# Designing a minibinder for a Thiodictyon PqqD family protein

The target is an HPr-rel-A system PqqD family protein from Thiodictyon, possibly one domain of it: MLSSASNRPPLYEVCPADKLVWAHWEADSSLYHRGTGETHLLSPLPTEIVRTLERGPLTLTELAAVLAGVCETPDSADWQDKLGRILGDLMALEIVDRRDDED

The starting binder has 89 residues: GYNYFDEIIAATLRKDGDKYWLEITFEDEDEDEDDIDEILDAALEALHKAVAEFHGLDFSKFKKRGTKKFFEPFEEDGRVTYRIELLID

Predicted starting complex, target first:
């Protein structure tokens, strides 16, 4: 065990379910956040991220593996970097939270 | 499939008092900049249905850039954000 203060990778999860309201249109998904009062039109990849995390919290590595299959793309370091950036965007909008074990 | 926004949040509707703003963010290196108006129209079409459902507003009367409310795009962290005030009848 040669890790930092955290012994496990962080888990990403959707904010409390009572804060998000989905509206699904043909190819587009819209998300209303009751806490912020904002409505977001999500691109397909951010949409798949949120929908996947609605099934349960995942680490970045786990999420990348699941979505690499869905998106038919290699699960590369570049792929994981892309997903990490999108997760950061979703966290800034308070749609996704990062959970550390010690909390 | 993917669209122009597949790496980021495509658009955000913000409410500030009585005003509504549409913010749309692109990757700075996106090669499809010449279709900005078409992308804005598609985003408005998708968002007005959600706004009608969640906010009870009829954006069918929305007028894109009918005033000076279009805010200059700004760049941050390799992204460009456009902001448009939505005029509501």
């Amino acid at each position: 065990m040669l890790s930092s203060a955290s012994n496990r990778p962080p888990l990403y999860e959707v904010c409390p379910a009572d804060k998000l309201v989905w509206a699904h249109w043909e190819a587009d998904s819209s998300l209303y956040h009751r806490g912020t009062g904002e409505t977001h039109l999500l691109s397909p990849l951010p949409t798949e991220i949120v929908r996947t995390l609605e099934r349960g919290p995942l680490t970045l590595t786990e999420l990348a593996a699941v979505l690499a299959g869905v998106c038919e793309t290699p699960d590369s370091a570049d792929w994981q970097d892309k997903l990490g950036r999108i997760l950061g965007d979703l966290m800034a909008l308070e749609i996704v939270d990062r959970r550390d074990d010690e909390d | 499939g993917y669209n122009y926004f597949d790496e980021i949040i495509a658009a955000t509707l913000r409410k500030d008092g009585d005003k509504y703003w549409l913010e749309i963010t692109f990757e700075d290196e996106d090669e499809d900049e010449d279709d900005i108006d078409e992308i804005l129209d598609a985003a408005l079409e998708a968002l007005h249905k959600a706004v009608a459902e969640f906010h009870g507003l009829d954006f069918s009367k929305f007028k894109k850039r009918g005033t000076k409310k279009f805010f200059e795009p700004f760049e941050e962290d390799g992204r460009v954000t456009y902001r448009i005030e939505l005029l509501i009848d």

The binder's first strand pairs with the target strand carrying T39 and L41. Its first helix lies against the target's sheet, near A23, W25 and Y32, while binder E27 and R79 form salt bridges with R85 and D89 on a target helix. Every structure and binding effect described here is computed, not measured.

1. What happens with N to Y at position 3 and E to A at position 53? Result: The pair is predicted to impair binding. Originally, loop residue N3 only grazes target P44, and helix residue E53 grazes target A23. The mutant cannot be placed reliably, and such faint contacts do not explain why.

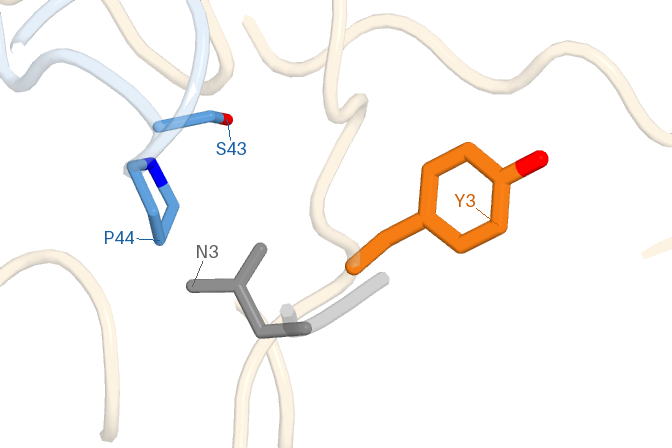
N to Y at position 3, overlaid on the earlier pose near target S43 and P44, with the old side chain gray, the new one orange and target residues blue. Throughout, dashed lines are the polar contacts of just the one model drawn; only those that persist from model to model count as bonds in the text.

2. How does L to F at position 13 fare? Result: It is predicted to improve binding and becomes the best design so far. This first-strand residue keeps its backbone hydrogen bond to target T39 but loses leucine's side-chain contact there, so the contacts leave the gain unexplained.

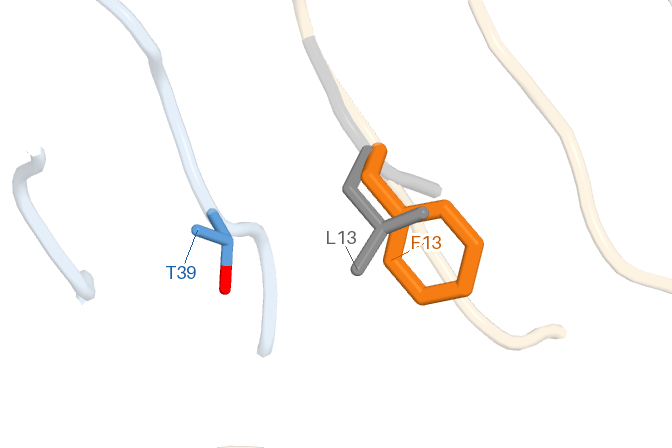
L to F at position 13, beside target T39.

3. What about T to S at position 12, A to W at position 46 and L to Y at position 47? Result: This mutant underperforms badly in silico. Binder T12 had touched target E38 and hydrogen-bonded to H40, while helix residues A46 and L47 met target L41. No dependable pose emerges; two large aromatics may crowd the area around L41.

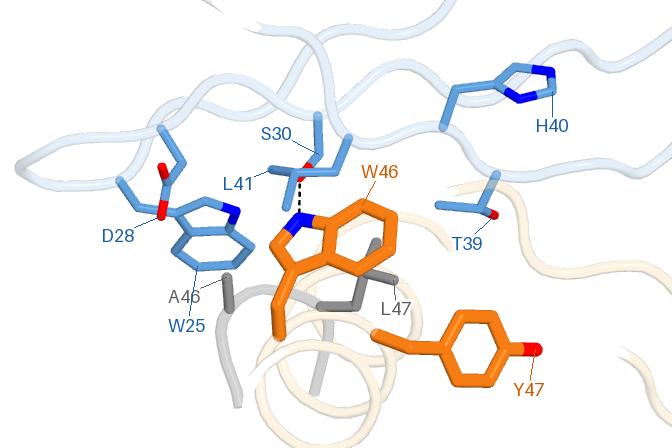
A to W at position 46 and L to Y at position 47, near target W25, D28 and L41.

4. What does F to Y at position 13 do? Result: It is predicted to weaken binding sharply. Phenylalanine's backbone bonded to target T39, but with tyrosine the pose becomes uncertain. The only addition is a hydroxyl, which may lack room or a hydrogen-bond partner.

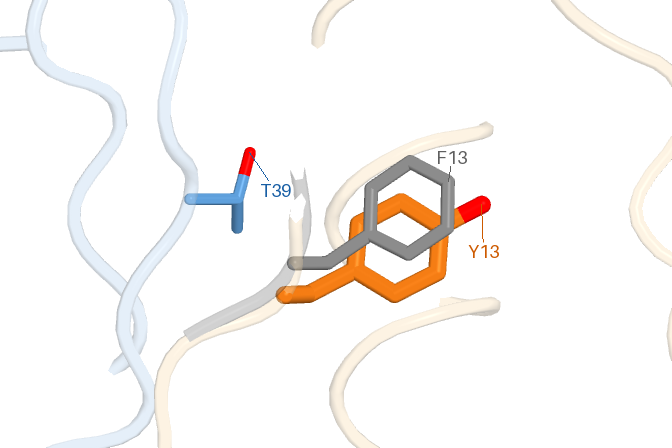
F to Y at position 13, beside target T39.

5. How do Y to H at position 2 and A to E at position 50 fare? Result: Together they are predicted to impair binding. Loop position 2 loses its hydrogen bond to target D28. Binder E50 adds contacts with target A23 and S30 and a hydrogen bond to W25, but the binder shifts, losing bonds to target S43 and contact with D89. New local contacts may not repay losses elsewhere.

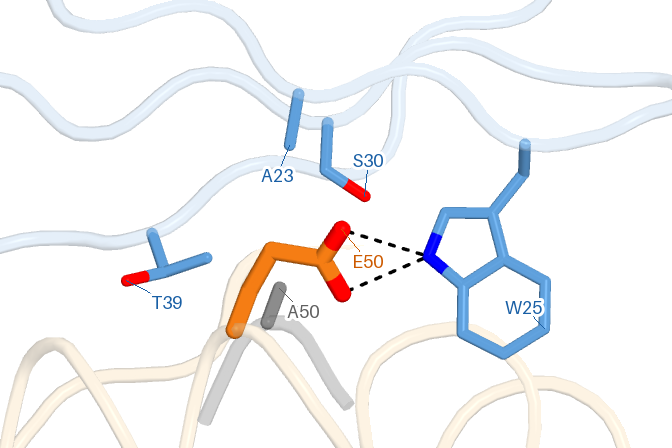
A to E at position 50, among target A23, W25, S30 and T39.

6. What follows from F to L at position 54? Result: The mutant underperforms in silico. On the binder's helix, phenylalanine reaches target V21, A23, Y32 and T39, whereas leucine reaches only Y32. A backbone bond from binder I9 to target S43 also goes. Leucine probably covers this largely nonpolar patch less well.

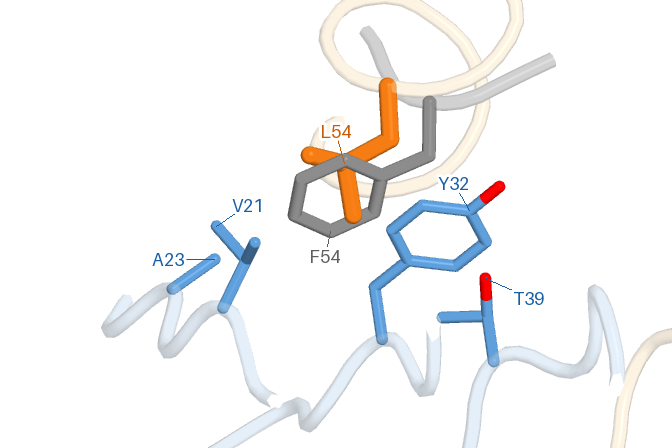
F to L at position 54, facing target V21, A23, Y32 and T39.

7. What about I to F at position 9, L to K at position 47 and K to R at position 49? Result: The combination is predicted to impair binding severely. The original residues contact target S43 and D89, L41, and W25, respectively; the mutant has no trustworthy pose. A charge beside nonpolar L41 could be costly, though no mutation is tested alone.

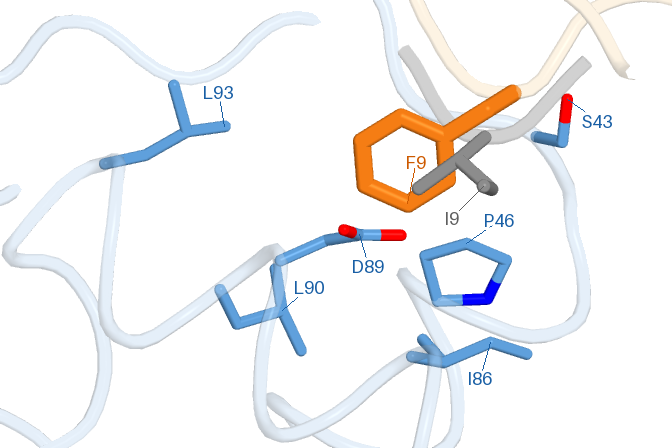
I to F at position 9, near target S43, P46, D89 and L93.

8. How do T to V at position 12, K to D at position 49 and H to Y at position 55 perform? Result: They are predicted to weaken binding. Binder D49 still meets target W25, and Y55 adds hydrogen bonds to the backbone of target G37 and T39. However, valine lacks threonine's hydroxyl and loses the bond to target H40, while binder I9 loses its bond to target S43. These losses may outweigh the gains.

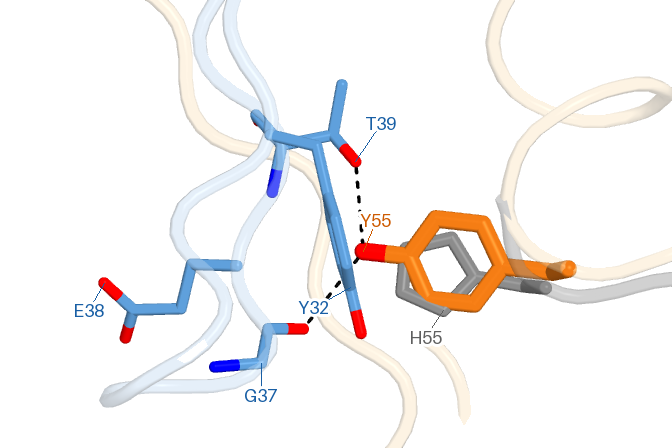
H to Y at position 55, near target Y32, G37, E38 and T39.

9. What happens with F to D at position 5 and F to W at position 13? Result: This pair underperforms in silico. Binder W13 keeps the backbone bond to target T39 and adds side-chain contact. Loop position 5 loses its hold on target L41 and S43, a possible cost, although either mutation could be responsible.

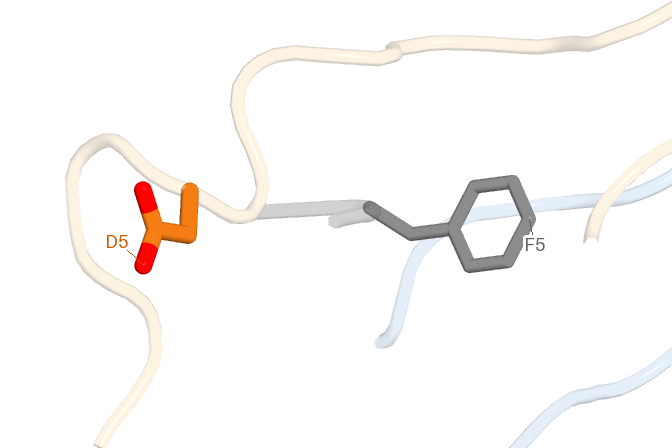
F to D at position 5, with the old binder overlaid on the new pose and no target residue close enough to draw.

10. What about F to R at position 13 and A to L at position 46? Result: These mutations are predicted to impair binding. The old residues met target T39 and L41, respectively, but the new complex is too uncertain to interpret. Either the charge at 13 or the bulk at 46 might fit poorly.

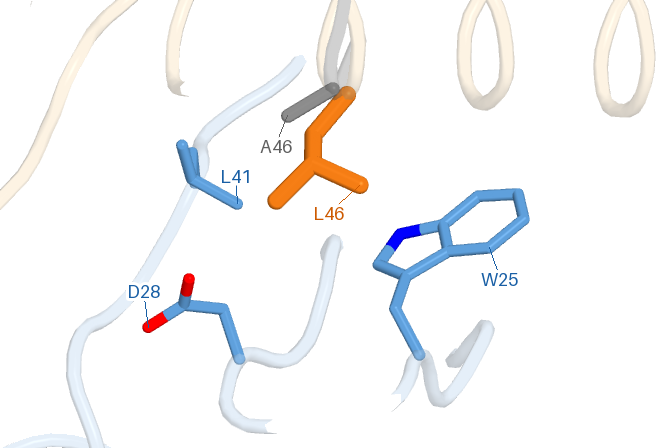
A to L at position 46, near target W25, D28 and L41.

11. How does A to G at position 50 fare? Result: Predicted binding is about the same. Without its methyl group, this helix position only brushes target W25, and binder F5 loses its contacts with target L41 and S43. Those interactions appear dispensable here.

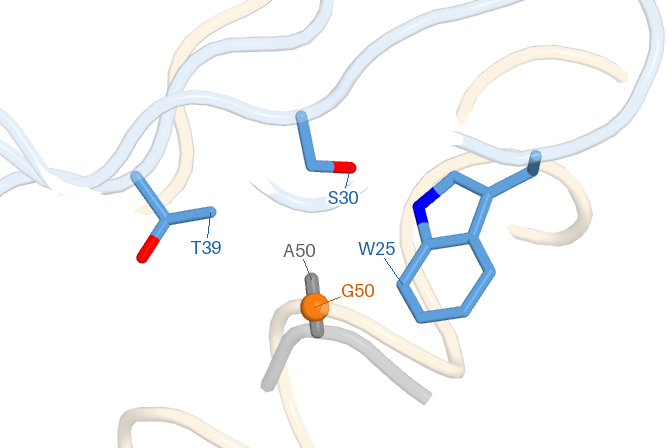
A to G at position 50, near target W25, S30 and T39.

12. What does A to M at position 11 do? Result: It makes little difference in silico. The strand keeps its backbone bond to target L41, and methionine now rests against that leucine while binder F5 stops doing so. One nonpolar contact may simply replace another.

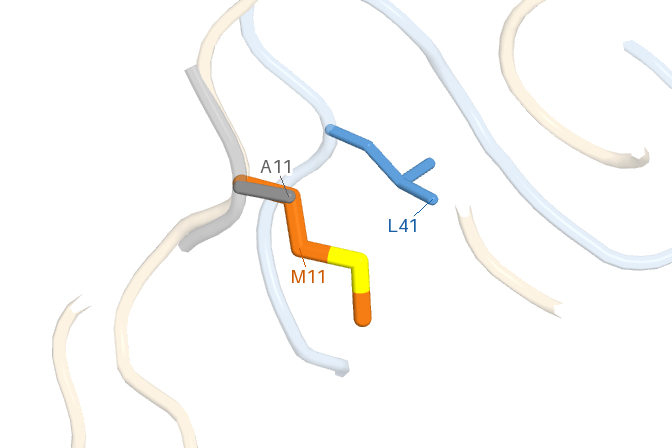
A to M at position 11, beside target L41.

13. What about A to S at position 46? Result: It is predicted to leave binding essentially unchanged. Serine touches target L41 as alanine does, suggesting that a small side chain fits here even with a hydroxyl.

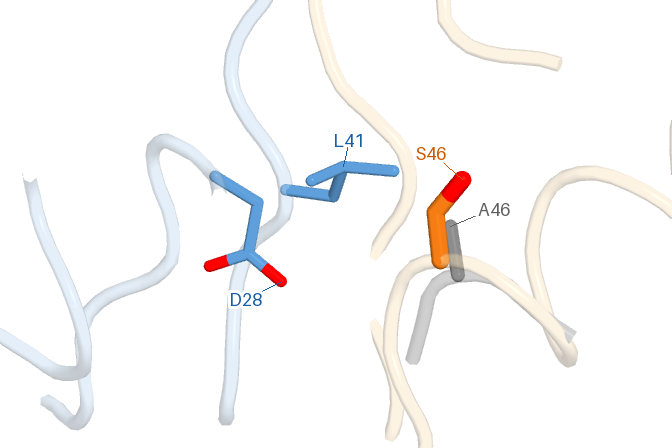
A to S at position 46, near target D28 and L41.

14. How does F to M at position 54 perform? Result: Methionine is predicted to weaken binding. It retains contact with target V21, A23 and Y32 but not T39. Since leucine also falls short, the patch probably prefers a broad, rigid ring.

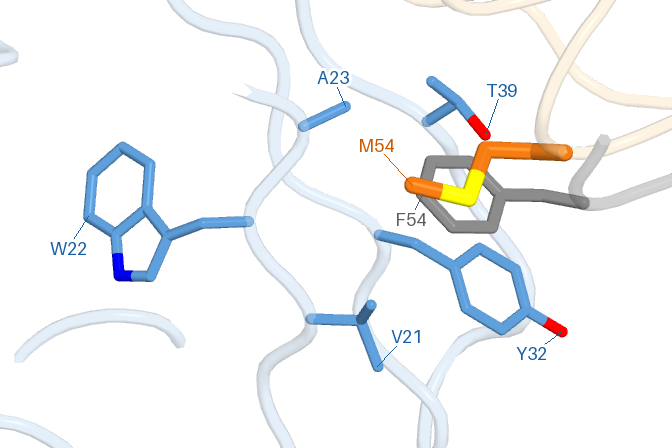
F to M at position 54, facing target V21, A23, Y32 and T39.

15. What follows from Y to M at position 2, F to I at position 13 and H to A at position 55? Result: The mutant underperforms by a wide margin in silico, with no credible pose. The new side chains cannot make the hydrogen bonds from binder Y2 to target D28 or binder H55 to target T39. Branched isoleucine could also disturb the strand, so the cause is unresolved.

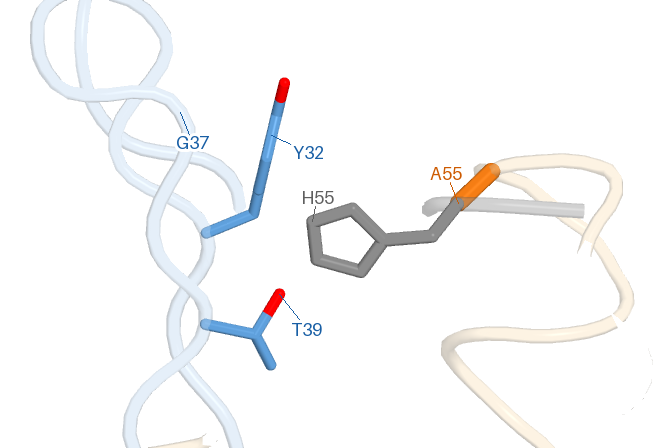
H to A at position 55, overlaid on the earlier pose near target Y32, G37 and T39.

16. What does D to N at position 6 do? Result: Predicted binding hardly changes. Aspartate only skims target P44 and asparagine makes no lasting contact, so this loop charge seems unimportant.

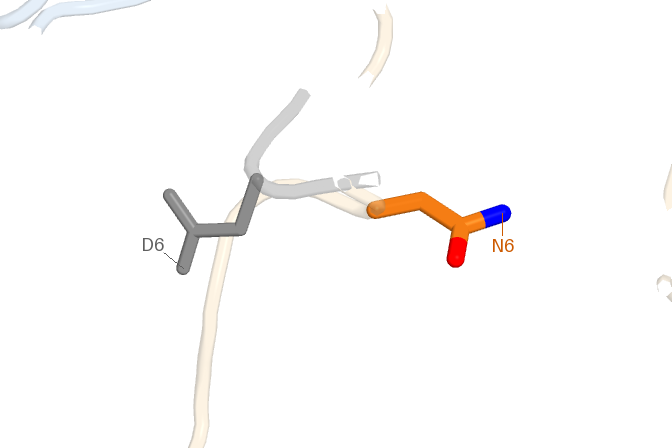
D to N at position 6, with the old binder overlaid on the new pose and no target residue within drawing range.

17. How do A to I at position 10, E to Y at position 31 and K to E at position 49 fare? Result: They are predicted to strengthen binding, and all three enter the best design so far. Where alanine hardly reached, binder I10 nestles against target L42, L90 and L93. Binder E49 adds a hydrogen bond to target W25, while loop position 31 still makes no steady contact. Filling the leucine patch is a plausible benefit, but the mutations share the credit.

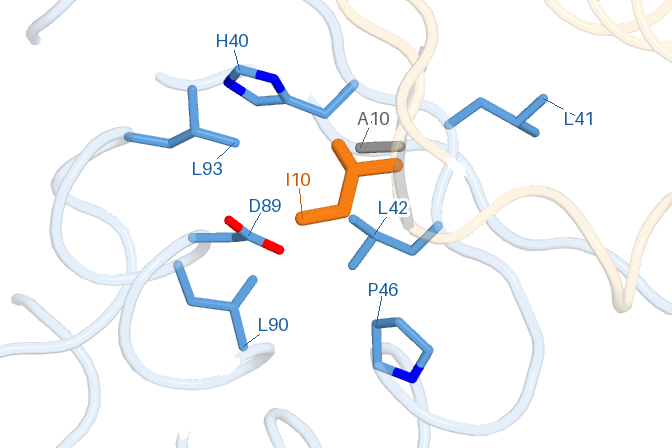
A to I at position 10, near target L42, P46, L90 and L93.

18. What about D to E at position 6, L to M at position 47 and E to R at position 49? Result: The mutant performs about equally in silico. Position 6 stays off the target, and binder M47 extends from target L41 to T39 and H40. Binder R49 touches target W25 but loses the hydrogen bond. The effects may be small or may cancel.

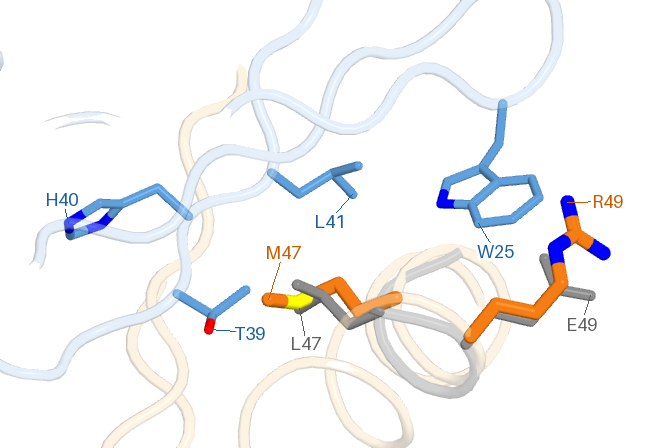
L to M at position 47 and E to R at position 49, near target W25, T39, H40 and L41.

19. What happens with A to G at position 46 and A to L at position 50? Result: The pair outperforms the best design so far in silico and is kept. Binder G46 only brushes target L41, while L50 trades target W25 for A23, S30, L31, Y32 and T39. Binder L47 and V51 gain contact with target T39, though the E49 bond to target W25 goes. Glycine may let the helix settle as leucine fills the space, but neither mutation is isolated.

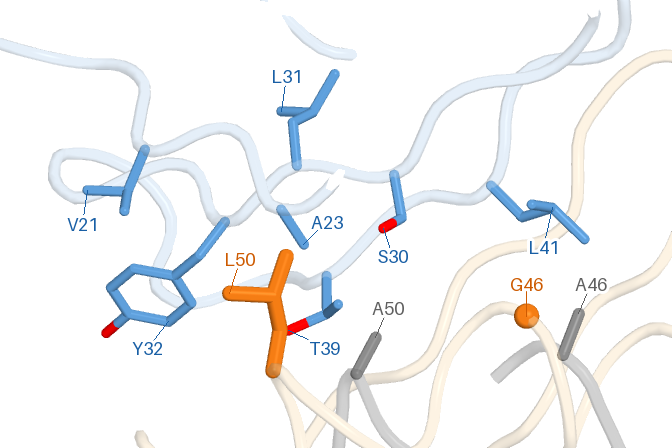
A to G at position 46 and A to L at position 50, near target A23, S30, Y32, T39 and L41.

The best design overall combines mutants 2, 17 and 19, and is predicted to bind far better than the start, with a confidently modelled interface: GYNYFDEIIIATFRKDGDKYWLEITFEDEDYDEDDIDEILDAALEGLHELVAEFHGLDFSKFKKRGTKKFFEPFEEDGRVTYRIELLID

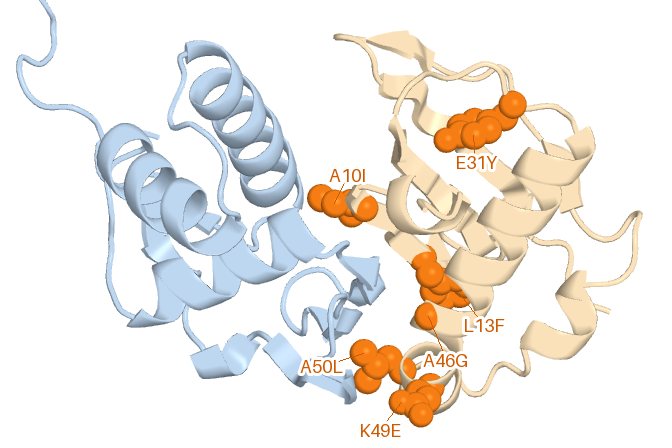
The final complex, with the target pale blue, the binder pale orange and side chains that differ from the start as orange spheres.

What does this target want? The predictions favor a binder strand whose backbone at positions 9, 11 and 13 pairs with target S43, L41 and T39. Along it, the preferred design has isoleucine at 10 against target L42, P46 and L93, threonine at 12 bonding to target H40, and phenylalanine at 13. Binder R79 keeps its salt bridge to target D89.

On the helix, the predictions favor nonpolar side chains against the target's sheet: leucine at 47 and 50, valine at 51 and phenylalanine at 54, with a small residue at 46. They argue against tyrosine at 13 and leucine or methionine at 54. Bulk at 46 and charge at 47 or 50 also look risky, though that evidence comes only from combined mutations.